Student: The target is a bacterial OsmC-like protein.

Target sequence: MTSVVPLLEPTMPSIDSQTEQPASFRQVLHVGRHVLHADVSAATGGEDSAPDPHDYFDASLAACKALTATWYAKKTGMALERVETRVERDAAGERQGKYVLRVKLAFHGALSPEERQRLHDAVARCPIHKLMTAATVEIVTEPLEA

Starting minibinder: MSHMTTKEFRNLAKAFLEEHGEARRQGTKLGLFRHSMYADEFEDYIAHGADADDRELAKILLALLRQ

Tutor: Every structure and binding outcome here is a prediction, with no experimental measurement behind it.

Student: The first round changes the binder by Q26→F + F33→W. What happens?

Tutor: It is predicted to bind far more weakly. F33, on binder helix 2, nestles among target L67, T68, W71 and P127, while binder Q26 only grazes the target. Tryptophan may be too bulky there, but the variant cannot be placed reliably, and either substitution could be responsible.

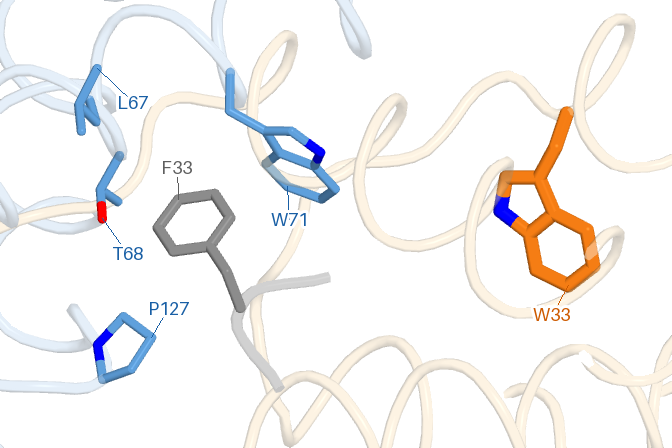
F33→W overlaid on the earlier pose, with the old side chain gray, the new one orange, and target L67, T68, W71 and P127 blue. Throughout, dashed lines are the polar contacts of just the one model drawn; the text counts only contacts that most of the models share.

Student: What about Q26→I + F33→Y + S36→Q?

Tutor: Weaker binding is predicted. The tyrosine hydrogen-bonds to target T68 but loses L67, while the isoleucine reaches target L8 and the glutamine stays against P127. Perhaps a hydroxyl suits this largely nonpolar patch poorly, even with a partner.

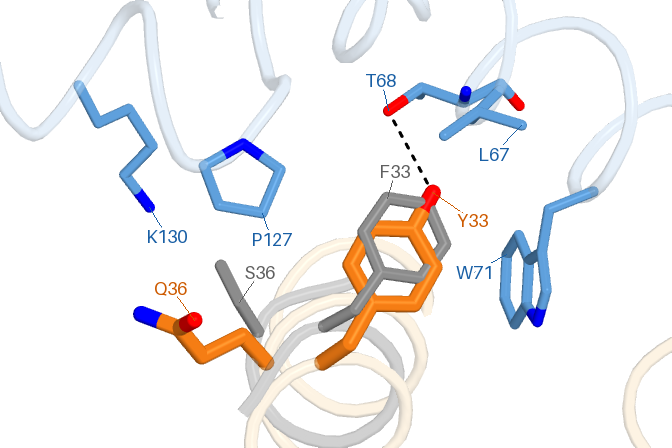
F33→Y and S36→Q beside target L67, T68, W71, P127 and K130.

Student: And E8→T + F33→Y?

Tutor: That pair is predicted to bind much more weakly, with no dependable pose. E8, on binder helix 1, forms a salt bridge with target R118 that short, neutral threonine cannot make. This may compound any cost of the tyrosine.

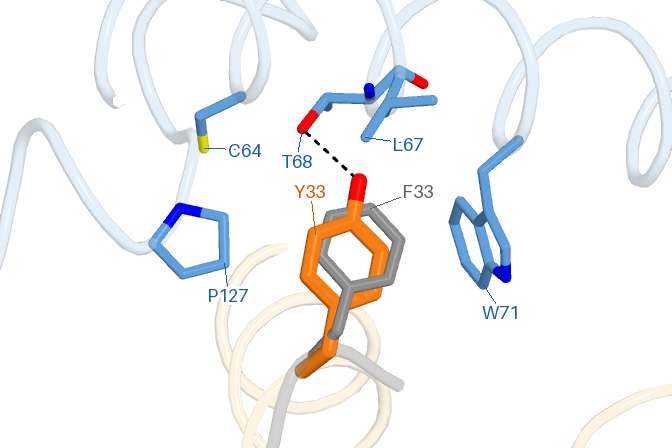
F33→Y with target C64, L67, T68, W71 and P127.

Student: How does R25→I + K29→I fare?

Tutor: Predicted binding is far weaker, and the binder's placement is uncertain. Binder R25 has no steady partner, and K29, in the loop after helix 1, only brushes target L8 and E9, so the contacts don't explain the drop.

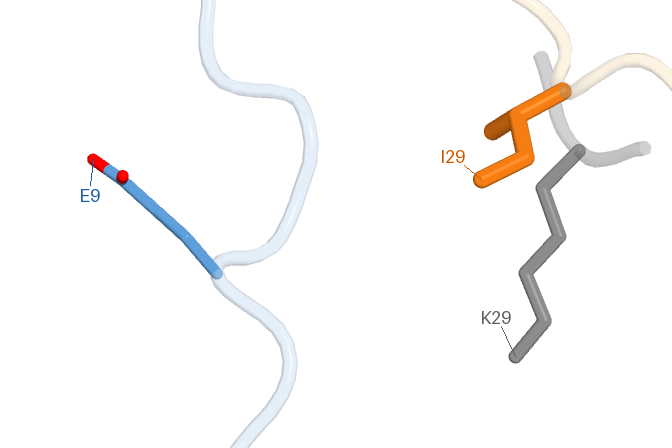
K29→I near target E9.

Student: Next comes R25→I + K29→A + Y38→R.

Tutor: This is also predicted to bind far more weakly, without a trustworthy pose. Y38, on binder helix 2, rests against target W71. Arginine would replace that ring with a positive charge near target K75, a plausible cost, though R25→I also figures in the previous loss.

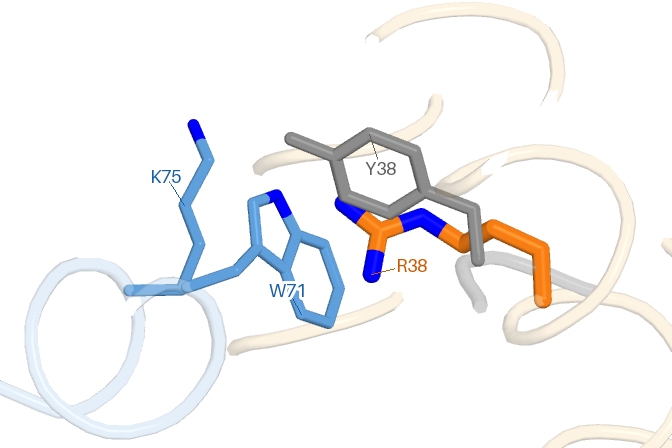
Y38→R beside target W71 and K75.

Student: What does T28→M + S36→K do?

Tutor: The variant is predicted to bind more weakly, so the start remains the working design. The loop methionine reaches target P6 and L7, and the lysine keeps the contact with target P127. Elsewhere, binder S2 trades packing for hydrogen bonds and F33 loses target T68. Touching new surface evidently need not help overall.

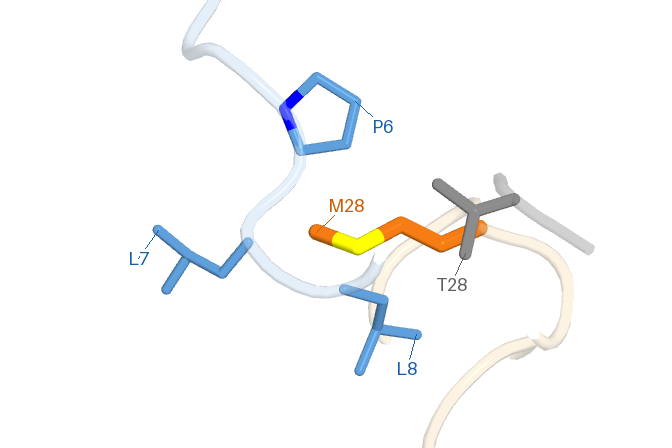
T28→M with target P6, L7 and L8.

Student: And M1→Q + S2→T, at the binder's N-terminus?

Tutor: This is predicted to bind more tightly and becomes the working design. Threonine keeps serine's backbone hydrogen bond to target D121 and adds one from its side chain, although it no longer lies against target R118. The glutamine only skims the surface. Better anchoring on that aspartate may explain the gain, but neither substitution is tested alone.

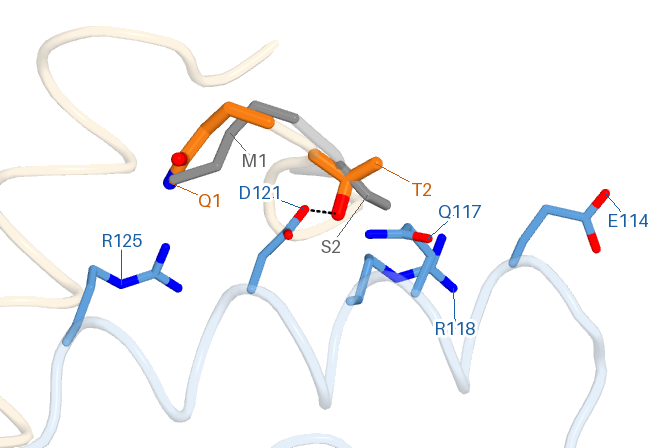
S2→T and M1→Q with target E114, Q117, R118, D121 and R125.

Student: From there, what about Y38→R + E41→Q?

Tutor: Much weaker binding is expected, and no reliable pose emerges. E41, on binder helix 2, lies against target W71 and Y72 and forms a salt bridge with R125. Removing its negative charge while adding a positive one probably suits this basic region badly.

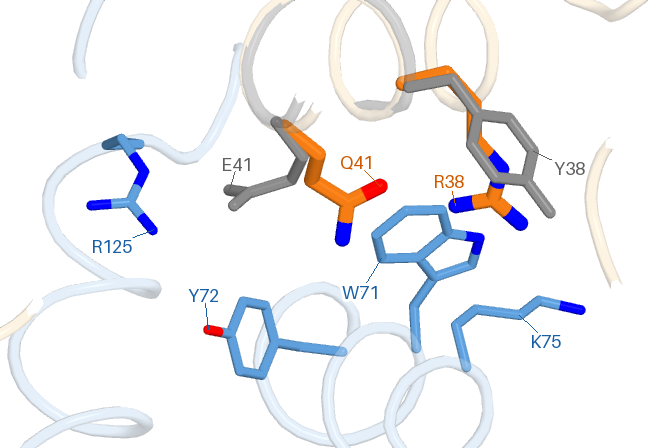
E41→Q and Y38→R overlaid on the earlier pose, with target W71, Y72, K75 and R125.

Student: How about L12→F + R34→D + E41→K?

Tutor: It is predicted to bind more weakly. The phenylalanine spreads across target W71, Y72, K75 and T76, and the aspartate hydrogen-bonds to W71. However, lysine forfeits the bridge to target R125, and backbone hydrogen bonds to target K75 and D121 disappear. Those losses may outweigh the broader packing.

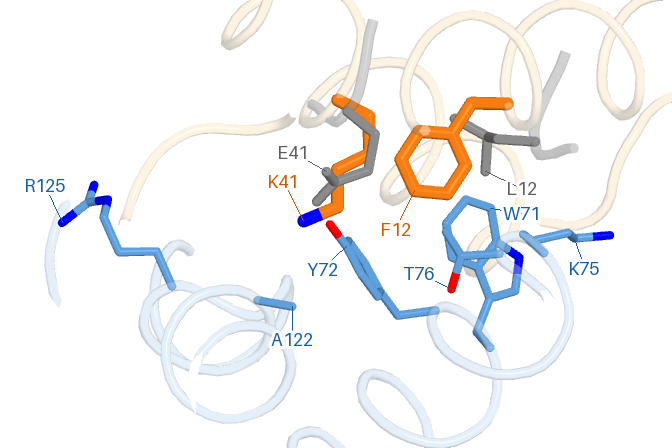
L12→F and E41→K with target W71, Y72, K75, T76, A122 and R125.

Student: The next round is R34→S + D44→E.

Tutor: Tighter binding is predicted, and both substitutions join the working design. The longer glutamate on helix 2 settles against target R125, which aspartate hardly reaches, and binder D40 gains a salt bridge to that arginine. Position 34 only grazes target W71 either way, though shedding a positive charge may also help.

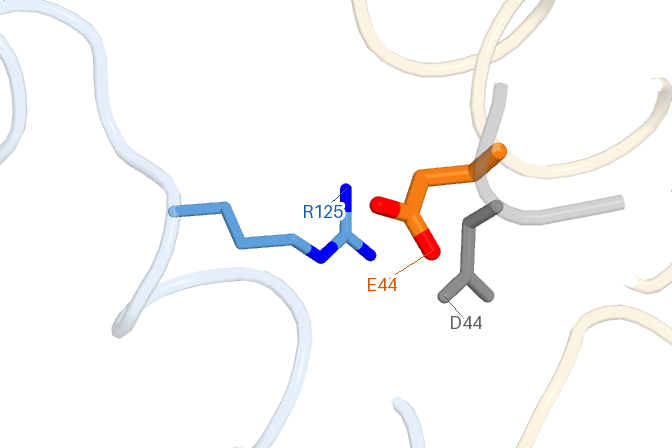
D44→E beside target R125.

Student: What comes of T2→S + K29→P?

Tutor: Predicted binding is about the same, so neither is kept. Serine gives up the side-chain hydrogen bond to target D121 but regains contact with R118, possibly an even trade. Proline removes only a faint contact with target L8.

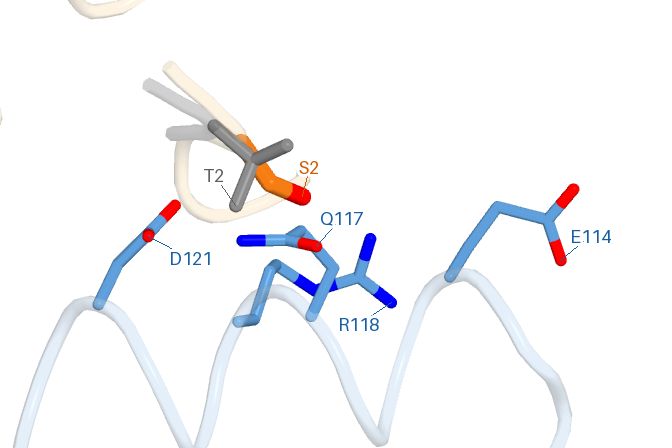
T2→S with target E114, Q117, R118 and D121.

Student: And N11→H + E19→D + S34→A?

Tutor: The prediction is essentially unchanged, and the working design stays. Histidine hydrogen-bonds to the target backbone at K75, where asparagine uses T76. Aspartate preserves the salt bridge to target K75, and position 34 remains peripheral, so similar interactions seem to replace the old ones.

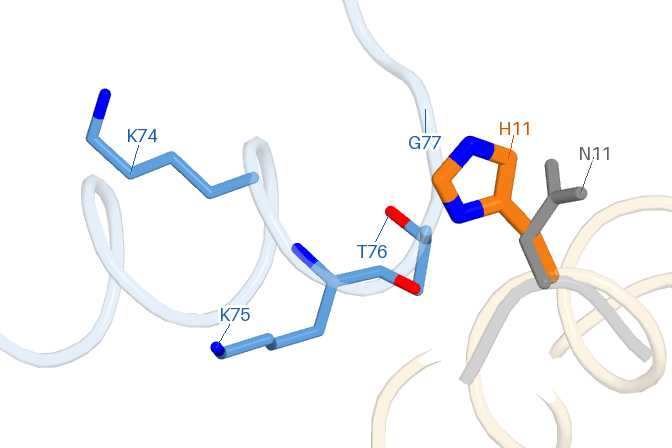
N11→H with target K74, K75, T76 and G77.

Student: What about H3→Y + E19→D + D40→S?

Tutor: This one is predicted to bind more tightly, and all three carry forward. The aspartate holds the bridge to target K75, which binder A15 now touches too. Yet the tyrosine merely brushes target R118, and serine surrenders bridges to target R125 and K130. The contacts don't readily account for the gain.

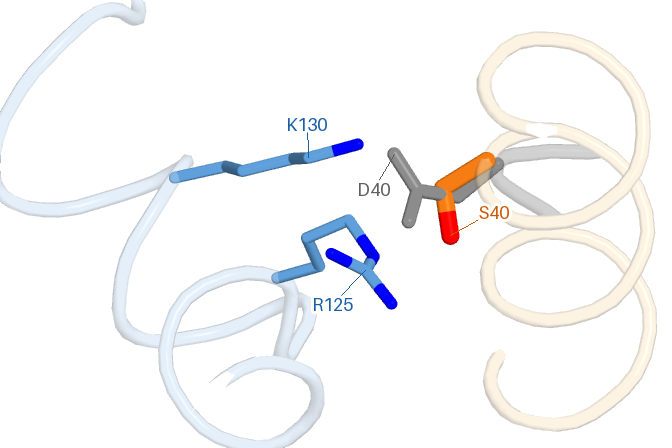
D40→S near target R125 and K130.

Student: How does M4→Y + A15→Q + M37→L turn out?

Tutor: Binding is predicted to be far weaker. Binder M4 lies against target Y72 and T76, whereas tyrosine leaves both, and nearby binder T2 loses hydrogen bonds. The glutamine and leucine keep their predecessors' partners. A dislodged N-terminal loop may be the cause, though leucine's different shape could matter too.

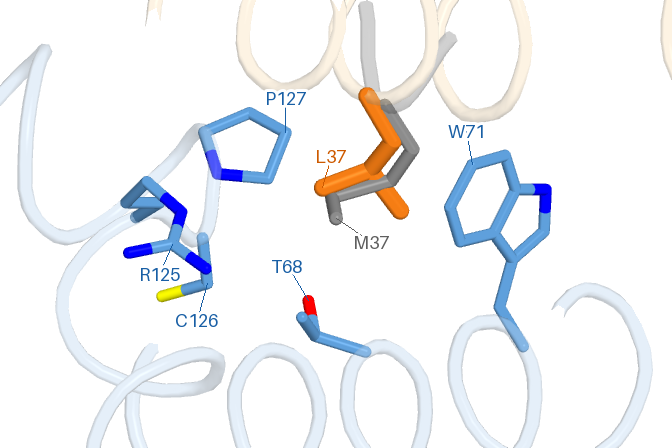
M37→L with target T68, W71, R125, C126 and P127.

Student: And E8→L + M37→V?

Tutor: The pair is predicted to bind much more weakly. Leucine adds contacts with target Y72 and M78 but loses the bridge to R118, while binder M4 slips off target Y72. Valine still touches target T68, W71 and P127, but may fill that space less well than long, flexible methionine.

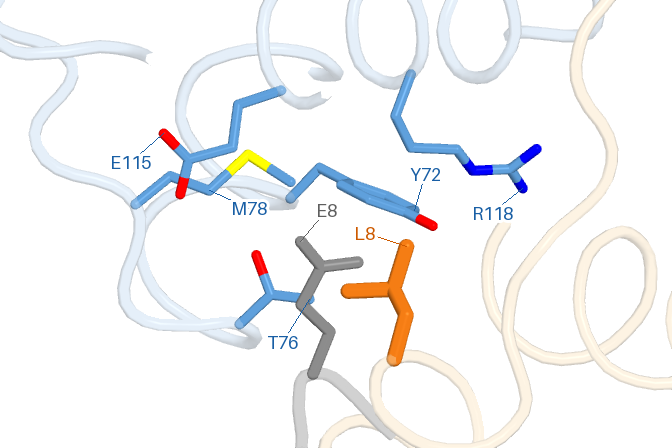
E8→L with target Y72, T76, M78, E115 and R118.

Student: What about T2→K + F33→M + E41→Q?

Tutor: Far weaker binding is predicted. Lysine reaches target E114 but lacks threonine's side-chain hydrogen bond to D121. Methionine misses target T68 and P127, and glutamine exchanges the bridge to target R125 for a hydrogen bond to R118. Several anchors change together, so the blame cannot be divided.

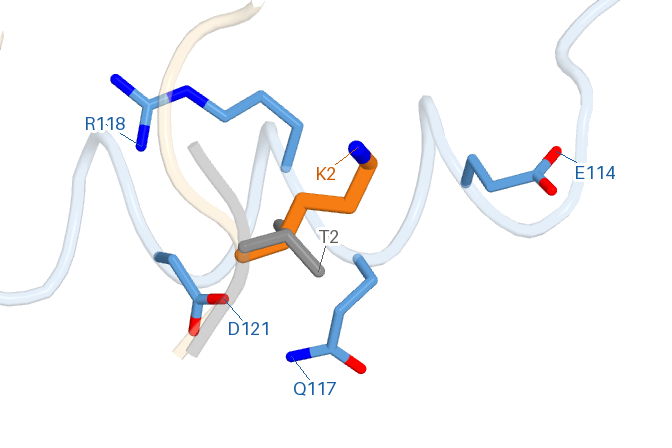
T2→K with target E114, Q117, R118 and D121.

Student: Which design is best overall?

Tutor: The working design carrying M1→Q + S2→T + H3→Y + E19→D + R34→S + D40→S + D44→E. It is predicted to bind far more tightly than the start, with a confidently modelled interface.

Final sequence: QTYMTTKEFRNLAKAFLEDHGEARRQGTKLGLFSHSMYASEFEEYIAHGADADDRELAKILLALLRQ

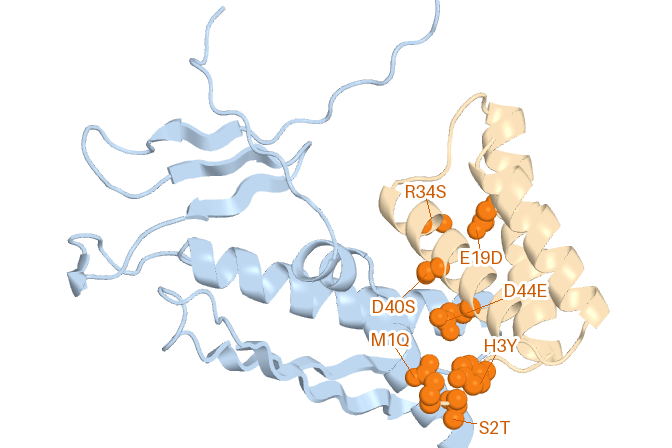
The whole final complex, with the target pale blue, the binder pale orange and side chains that differ from the start as orange spheres.

Student: So what does this target want from a binder?

Tutor: Since substitutions come in groups, individual roles are inferred. The predictions favor a nonpolar center: phenylalanine at binder position 33 and methionine at 37 against target T68, W71 and P127, flanked by binder L12 and Y38 on target W71 and K75. Binder M4 covers target Y72 and T76, and a small hydroxyl-bearing residue at position 2 sits by target D121.

Around these, they favor acids facing the target's positive charges: binder E8 with target R118, D19 with K75, and both E41 and E44 with R125. Not every bridge is needed, as serine at binder position 40 shows. They disfavor combinations that reshape binder M4, F33 or M37, put arginine at 38 or isoleucine at 25, or remove the acid at 8 or 41, even when new contacts appear in return.